How can a binder cover greasy side chains without stranding the polar groups beside them? That is the problem at this site on a peptidase C-terminal archaeal/bacterial domain-containing protein from Tumebacillus, where strands bearing aromatic rings, a methionine and a lysine meet polar and acidic loops.

The target sequence, possibly one domain of the protein, is: MKKFATLFSALALTVMLVPTASSASVSTEDIKMESEPNDTMSSATRIDSVSQRMGTISTADDVDWYFLTIGSLQTSPTATFTLSNIPSGKDYDLMVYDQNNKLVGISTNAGNTDETVKFPIVPGATYYAKVYSYSGYSASSYYLLSLNYN

The starting binder is a nanobody: QVQLVESGGGSVQAGGSLRLSCAASGQTGRLDAMGWFRQAPGKEREGVAALWKFLGSTYYADSVKGRFTVSLDNAKNTVYLQMNSLKPEDTALYYCAAAIDGSVDWSKPSNIKYWGQGTQVTVSA

A model of the two together, with the target as the first chain:
């Protein structure tokens, strides 16, 4: 009797149930691609409407700019950019500037170690993040840039 | 680290032109502004011209406006200074300079992160 867990067919049941039970909702993706070209501050990709952006450093000279405008009702005193999923063998760095082009944070960890910049914010102000290569590039492997309020 | 190497200095007669070049090497992705200072004998180092790579704005000292033009070749990480209508008063050691903070005041040498070794420009009357 033990043989079959046969009910092995039970396995097929799980397949049928899964499709019908699966949420049909397509959640709004919290992860969006960078908008190229974004090689200047004026062409920066907006990040304050999502939680993450995926991007590539496709050539040695490729620089990816992102911007964040702080909501007027924001009560957090700081925000954090995290650059993660840096491709193996590559070294990308992260710099953050305020709307007056003042450098407010830099992270230059070695290798593909994540980069983190925490910086003070003001409601209504705009901030910019720059992702660039210290070493290496890839047109096909993505990094992730994440934004959190603290 | 970033290294800055100037070239193109020399001697010309008043009214002449020169083009200076400065090649940046090393960790150049961190640079936000590049440009030029100069120092004449017995004088303090003064800002001449600068360009902000990603904002696109420029700075020129009043004494050089209309005569000097700063430009950048991003692919070569090279900043240029085209100097036209040169005057004896332009005689100086010209330094390439670069900053990582875009709020830097180029009229003064403070907060400049990287310096070249300088190239001499001599303008004879």

Numbering runs sequentially along each chain, not by an antibody scheme, and CDR1 to CDR3 are the nanobody's binding loops. All structures and binding outcomes here are computed rather than measured.

What is the expected affinity change on swapping binder Arg30 to Gly and Lys113 to Asp? Arg30, in CDR1, rests on target Met95, while Lys113, in CDR3, has no steady contact. An increase is predicted, and this variant becomes the current lead. The binder shifts, and Gly30 takes over Gly29's backbone hydrogen bond to target Lys130, while Asp113 makes no lasting contact. Shedding the long arginine may let CDR1 settle differently, though this pair alone cannot assign credit.

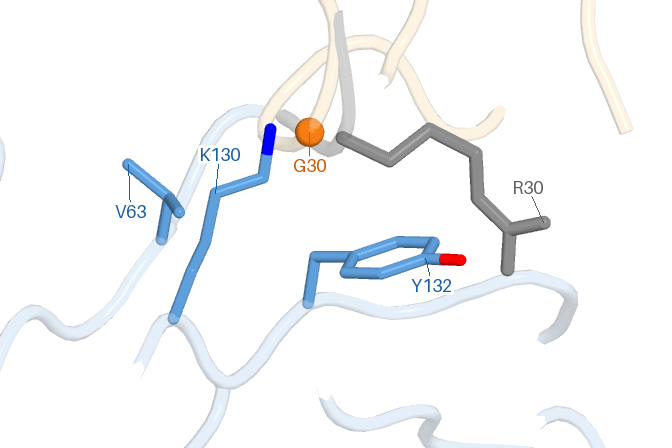
Arg30 to Gly, with the old binder overlaid on the new pose, the old side chain gray, the new residue orange, and target Val63, Lys130 and Tyr132 blue. Here and below, any dashes link polar atoms that lie close in one sampled model; the description keeps to bonds found in a majority of the models.

Should we expect Gly29 to Asp to boost binding? This CDR1 glycine shares a backbone hydrogen bond with target Ala60. No, expect a steep decline. The variant has no reliable pose, perhaps because aspartate crowds the backbone contact and brings negative charge near target Asp61 and Asp62.

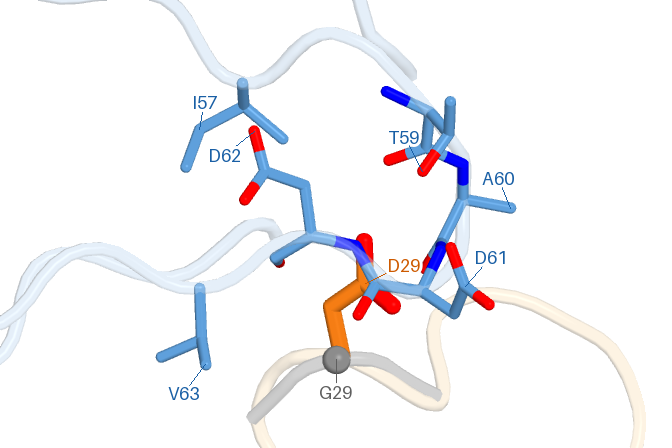
Gly29 to Asp, overlaid on the lead's pose near target Ala60, Asp61 and Asp62.

Is Ser103 to Leu likely to strengthen binding? This CDR3 serine grazes target Tyr97, Asn101 and Leu103. No, it is predicted to weaken binding greatly. No dependable pose emerges, so leucine may be too bulky despite the hydrophobic neighbors.

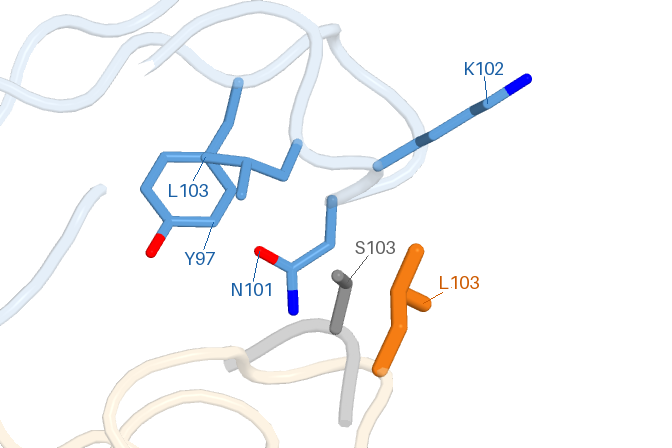
Ser103 to Leu beside target Tyr97, Asn101 and Leu103.

What does Tyr114 to Phe do to the interaction? This CDR3 tyrosine only brushes target Tyr134. It tightens the modelled interaction, and the swap joins the current lead. Phe114 has no steady contact, but binder Gln27 gains packing and a hydrogen bond with target Ala60, and binder Thr28 bonds to target Asp61. Removing the hydroxyl seems to act indirectly, since contacts at position 114 do not explain the gain.

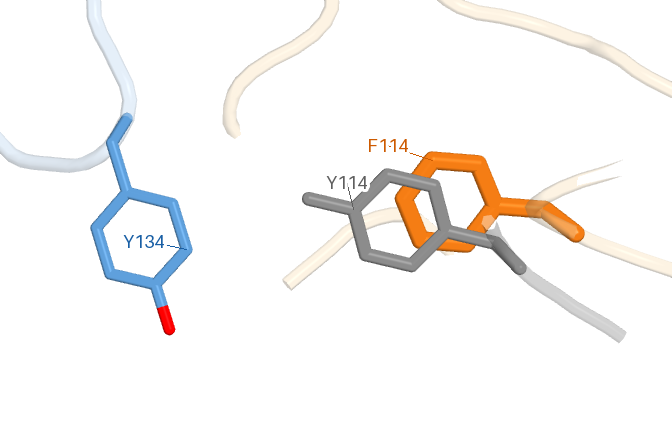
Tyr114 to Phe beside target Tyr134.

How is affinity expected to change with Leu55 to Trp plus Ile100 to Pro? Leu55, in CDR2, lies against target Met41 and Asn101. Ile100, in CDR3, covers target Met95 and Tyr132, and its backbone bonds to target Lys130. A large decrease is predicted, with no convincing pose. Tryptophan may be oversized or proline may distort CDR3, but the effects cannot be separated.

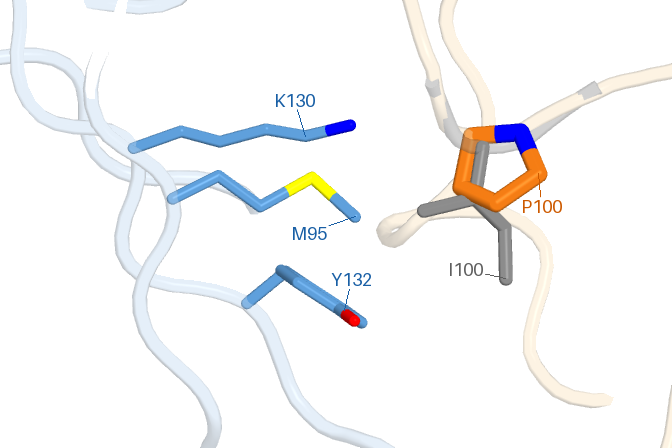
Ile100 to Pro, overlaid on the lead's pose near target Met95, Lys130 and Tyr132.

Should we expect a boost from Asp32 to Asn? This CDR1 aspartate lightly touches target Trp65 and Lys130. No, expect a decline. Asn32 meets target Tyr97 and hydrogen-bonds to target Asn101, but the binder shifts and its Gln27 loses target Ala60 and Ser133. The local gains apparently fail to repay the losses elsewhere.

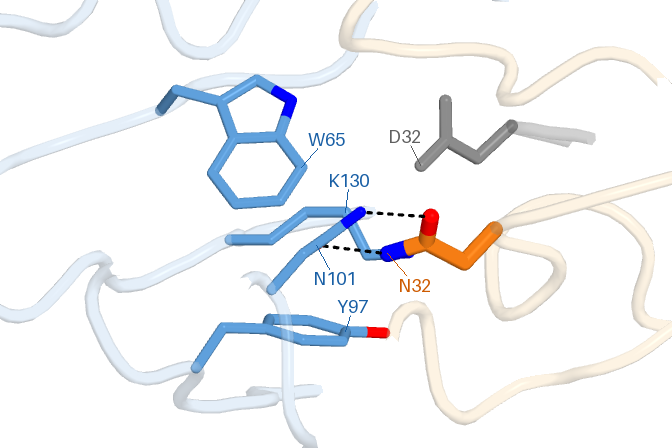
Asp32 to Asn among target Trp65, Tyr97, Asn101 and Lys130.

Is Gly29 to Ile likely to strengthen binding? The glycine pairs its backbone with that of target Ala60. No, much weaker binding is predicted, and the binder cannot be placed reliably. Since acidic and hydrophobic replacements both fare badly, limited room or backbone geometry is a likelier cause than charge alone.

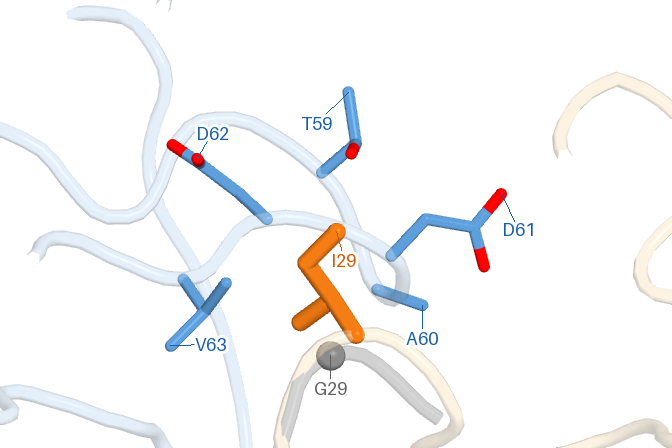
Gly29 to Ile, overlaid on the lead's pose near target Thr59, Ala60 and Val63.

What does Phe54 to Asp do to the interaction? This CDR2 ring nestles among target Thr40, Met41, Trp65 and Tyr128, while the backbone bonds to Met41. It greatly loosens the modelled interaction, leaving no trustworthy pose. A small, charged side chain probably cannot replace a ring on this largely hydrophobic patch.

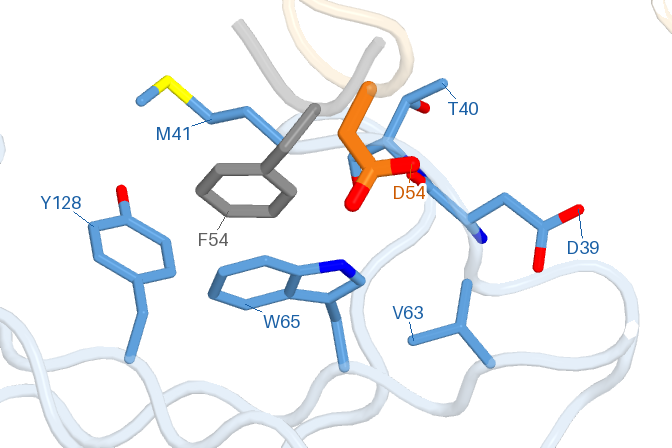
Phe54 to Asp, overlaid on the lead's pose near target Met41, Trp65 and Tyr128.

What affinity change is expected from Gln27 to Glu with Gly29 to Leu? Gln27, in CDR1, bonds to the backbones of target Ala60 and Gly136 and lies against Ala60 and Ser133. Binder Gly29 also bonds to Ala60. A large decrease is predicted, and the pose is uncertain. Leucine may crowd position 29, and glutamate lacks glutamine's side-chain hydrogen-bond donor, so either could contribute.

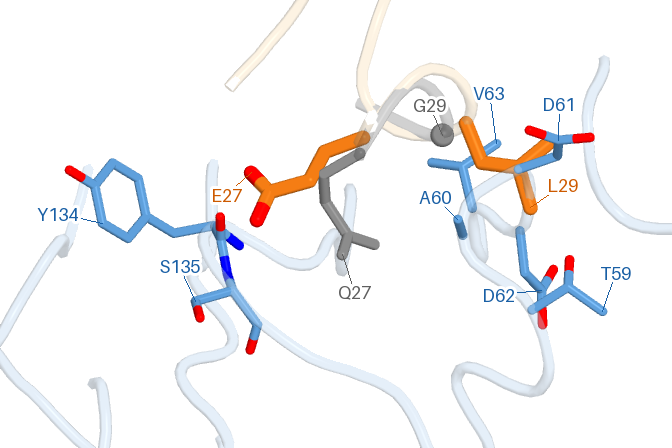
Gln27 to Glu and Gly29 to Leu, overlaid on the lead's pose near target Ala60, Asp61 and Ser135.

Should Asp101 to Ser boost binding? This CDR3 aspartate hydrogen-bonds to target Tyr97. No, expect a sharp decline. With no reliable pose to inspect, one guess is that the shorter, neutral serine cannot maintain that bond.

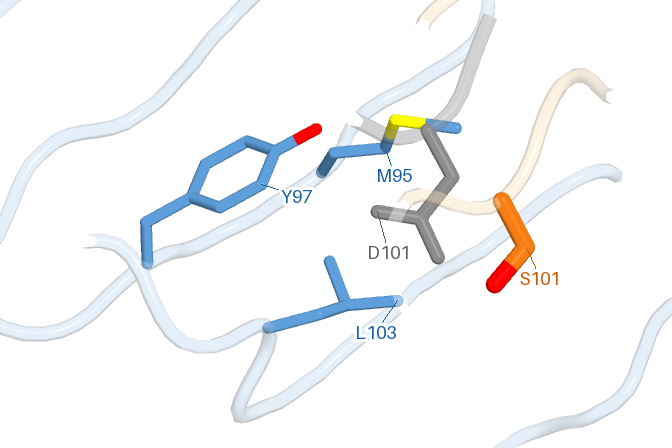
Asp101 to Ser beside target Met95, Tyr97 and Leu103.

Is Gly30 to Arg likely to strengthen binding? The glycine's backbone bonds to target Lys130. No, predicted binding is far weaker. The restored arginine leans on target Tyr132, the pose shifts, and binder Gln27 loses target Ala60 and Ser133. This reversal isolates position 30, suggesting that glycine there helps seat CDR1.

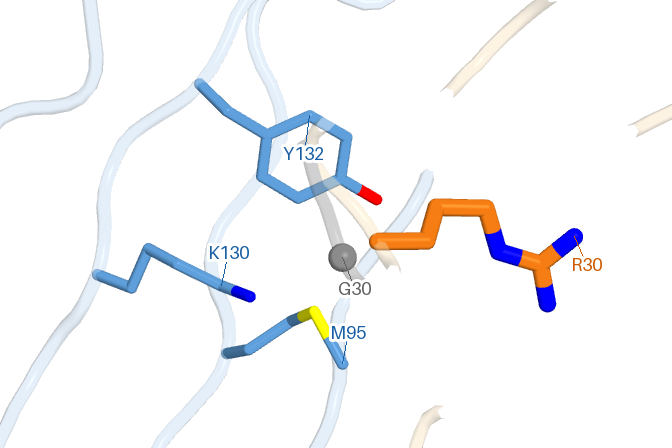
Gly30 to Arg near target Met95, Lys130 and Tyr132, with the old binder overlaid on the new pose.

What do Gly26 to Glu and Gly30 to Asn do to the interaction? In CDR1, Gly26 skims target Ala60 and Gly30 bonds to target Lys130. Together they loosen the modelled interaction considerably. Glu26 finds no steady partner, while Asn30 rests on target Tyr132, as arginine does. A side chain at position 30 may again interfere, although Glu26 could share the blame.

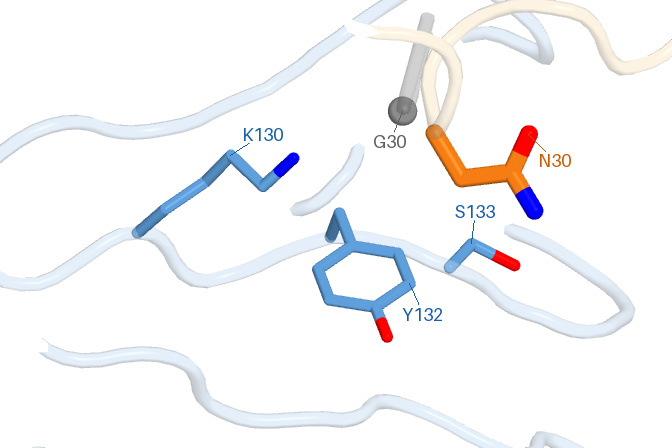
Gly30 to Asn beside target Lys130, Tyr132 and Ser133.

What is the expected affinity change for Gly102 to Ala with Asn111 to Glu? In CDR3, Gly102 bonds through its backbone to target Tyr97 and Asn101, while Asn111 has no lasting contact. An increase is predicted, and both swaps enter the current lead. Ala102 keeps those bonds and adds packing against target Trp65 and Tyr97, and binder Ser103 now also rests on Tyr97. Glu111 has no steady partner. The added methyl plausibly fills a gap beside the rings, but neither swap is tested alone.

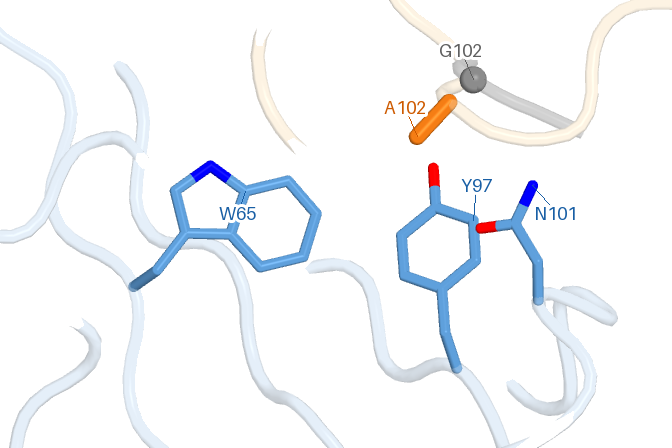
Gly102 to Ala beside target Trp65, Tyr97 and Asn101.

Should we expect a boost from Gly29 to Ser with Gly30 to Ala? Their backbones bond to target Ala60 and Lys130, respectively. No, expect a large decline. No credible pose remains, suggesting that even a small side chain is too much at one or both positions.

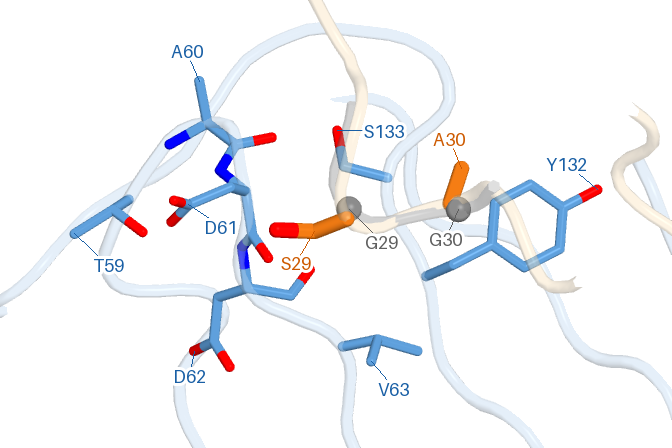
Gly29 to Ser and Gly30 to Ala, overlaid on the lead's pose near target Ala60, Val63 and Tyr132.

Are Lys53 to Leu and Ser103 to Val likely to strengthen binding? Lys53, in CDR2, just reaches target Asp39 and Thr40, while Ser103 lies against target Tyr97 and Asn101. No, they are predicted to weaken it severely, and the pose is unresolved. Valine, like leucine, may fit poorly at position 103, though losing a positive charge near target Asp39 could also matter.

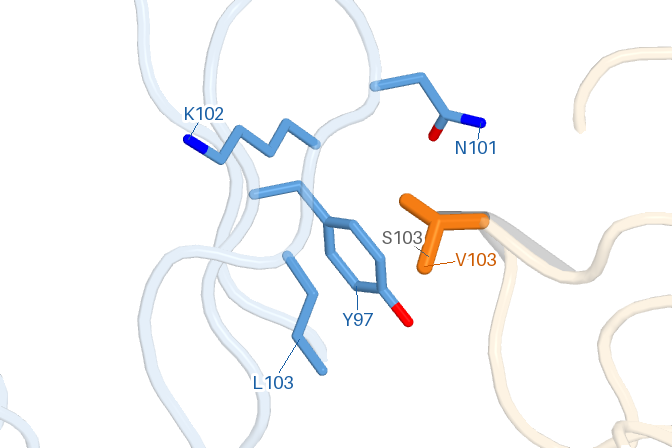
Ser103 to Val, overlaid on the lead's pose near target Tyr97, Asn101 and Leu103.

What do Gln27 to Leu and Asp101 to Glu do to the interaction? Gln27 bonds to the backbones of target Ala60 and Gly136, and Asp101 to target Tyr97. They greatly loosen the modelled interaction, with no dependable pose. Leucine's side chain cannot form hydrogen bonds and glutamate may overreach, so either could be responsible.

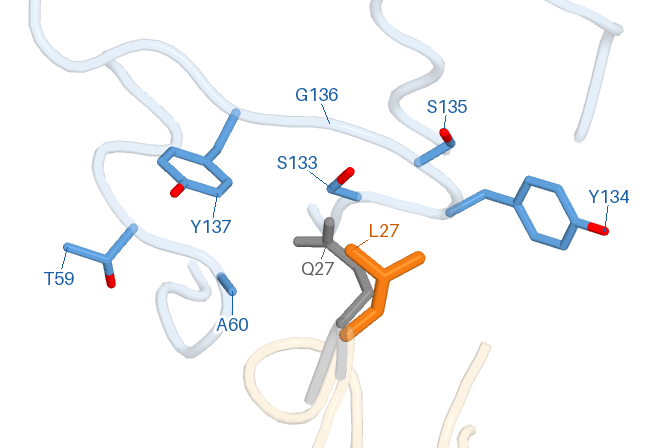
Gln27 to Leu, overlaid on the lead's pose near target Ala60, Ser133 and Gly136.

The best design overall carries Arg30 to Gly, Gly102 to Ala, Asn111 to Glu, Lys113 to Asp and Tyr114 to Phe. It has a confidently modelled interface and is predicted to bind far better than the start.

Its sequence is: QVQLVESGGGSVQAGGSLRLSCAASGQTGGLDAMGWFRQAPGKEREGVAALWKFLGSTYYADSVKGRFTVSLDNAKNTVYLQMNSLKPEDTALYYCAAAIDASVDWSKPSEIDFWGQGTQVTVSA

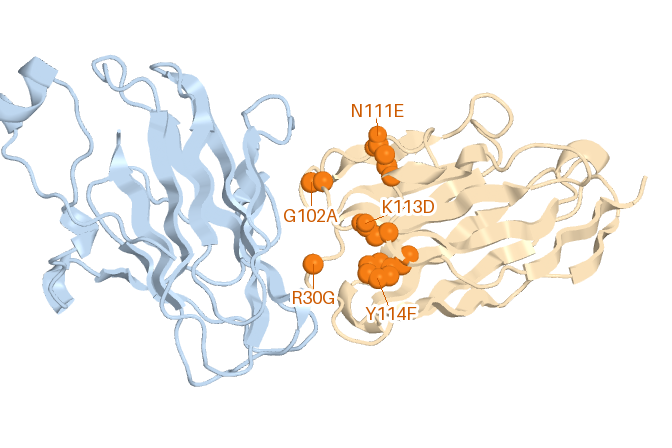
The final complex, with the target pale blue, the binder pale orange and side chains that differ from the start as orange spheres.

The predictions favor a binder whose CDR1 lies close to the target, with an amide at position 27 to bond to target backbone and glycines at 29 and 30 to meet target Ala60 and Lys130. They favor hydrophobic cover from Phe54 over target Met41, Trp65 and Tyr128, and probably from Ile100 over target Met95 and Tyr132. Around target Tyr97, they prefer the binder's Asp101 followed by the small Ala102 and Ser103. Phenylalanine is preferred to tyrosine at 114, for unclear reasons. They argue against side chains at 29 or 30, an acid at 54, hydrophobic bulk at 103, and new contacts that come at the cost of Gln27's hold on the target.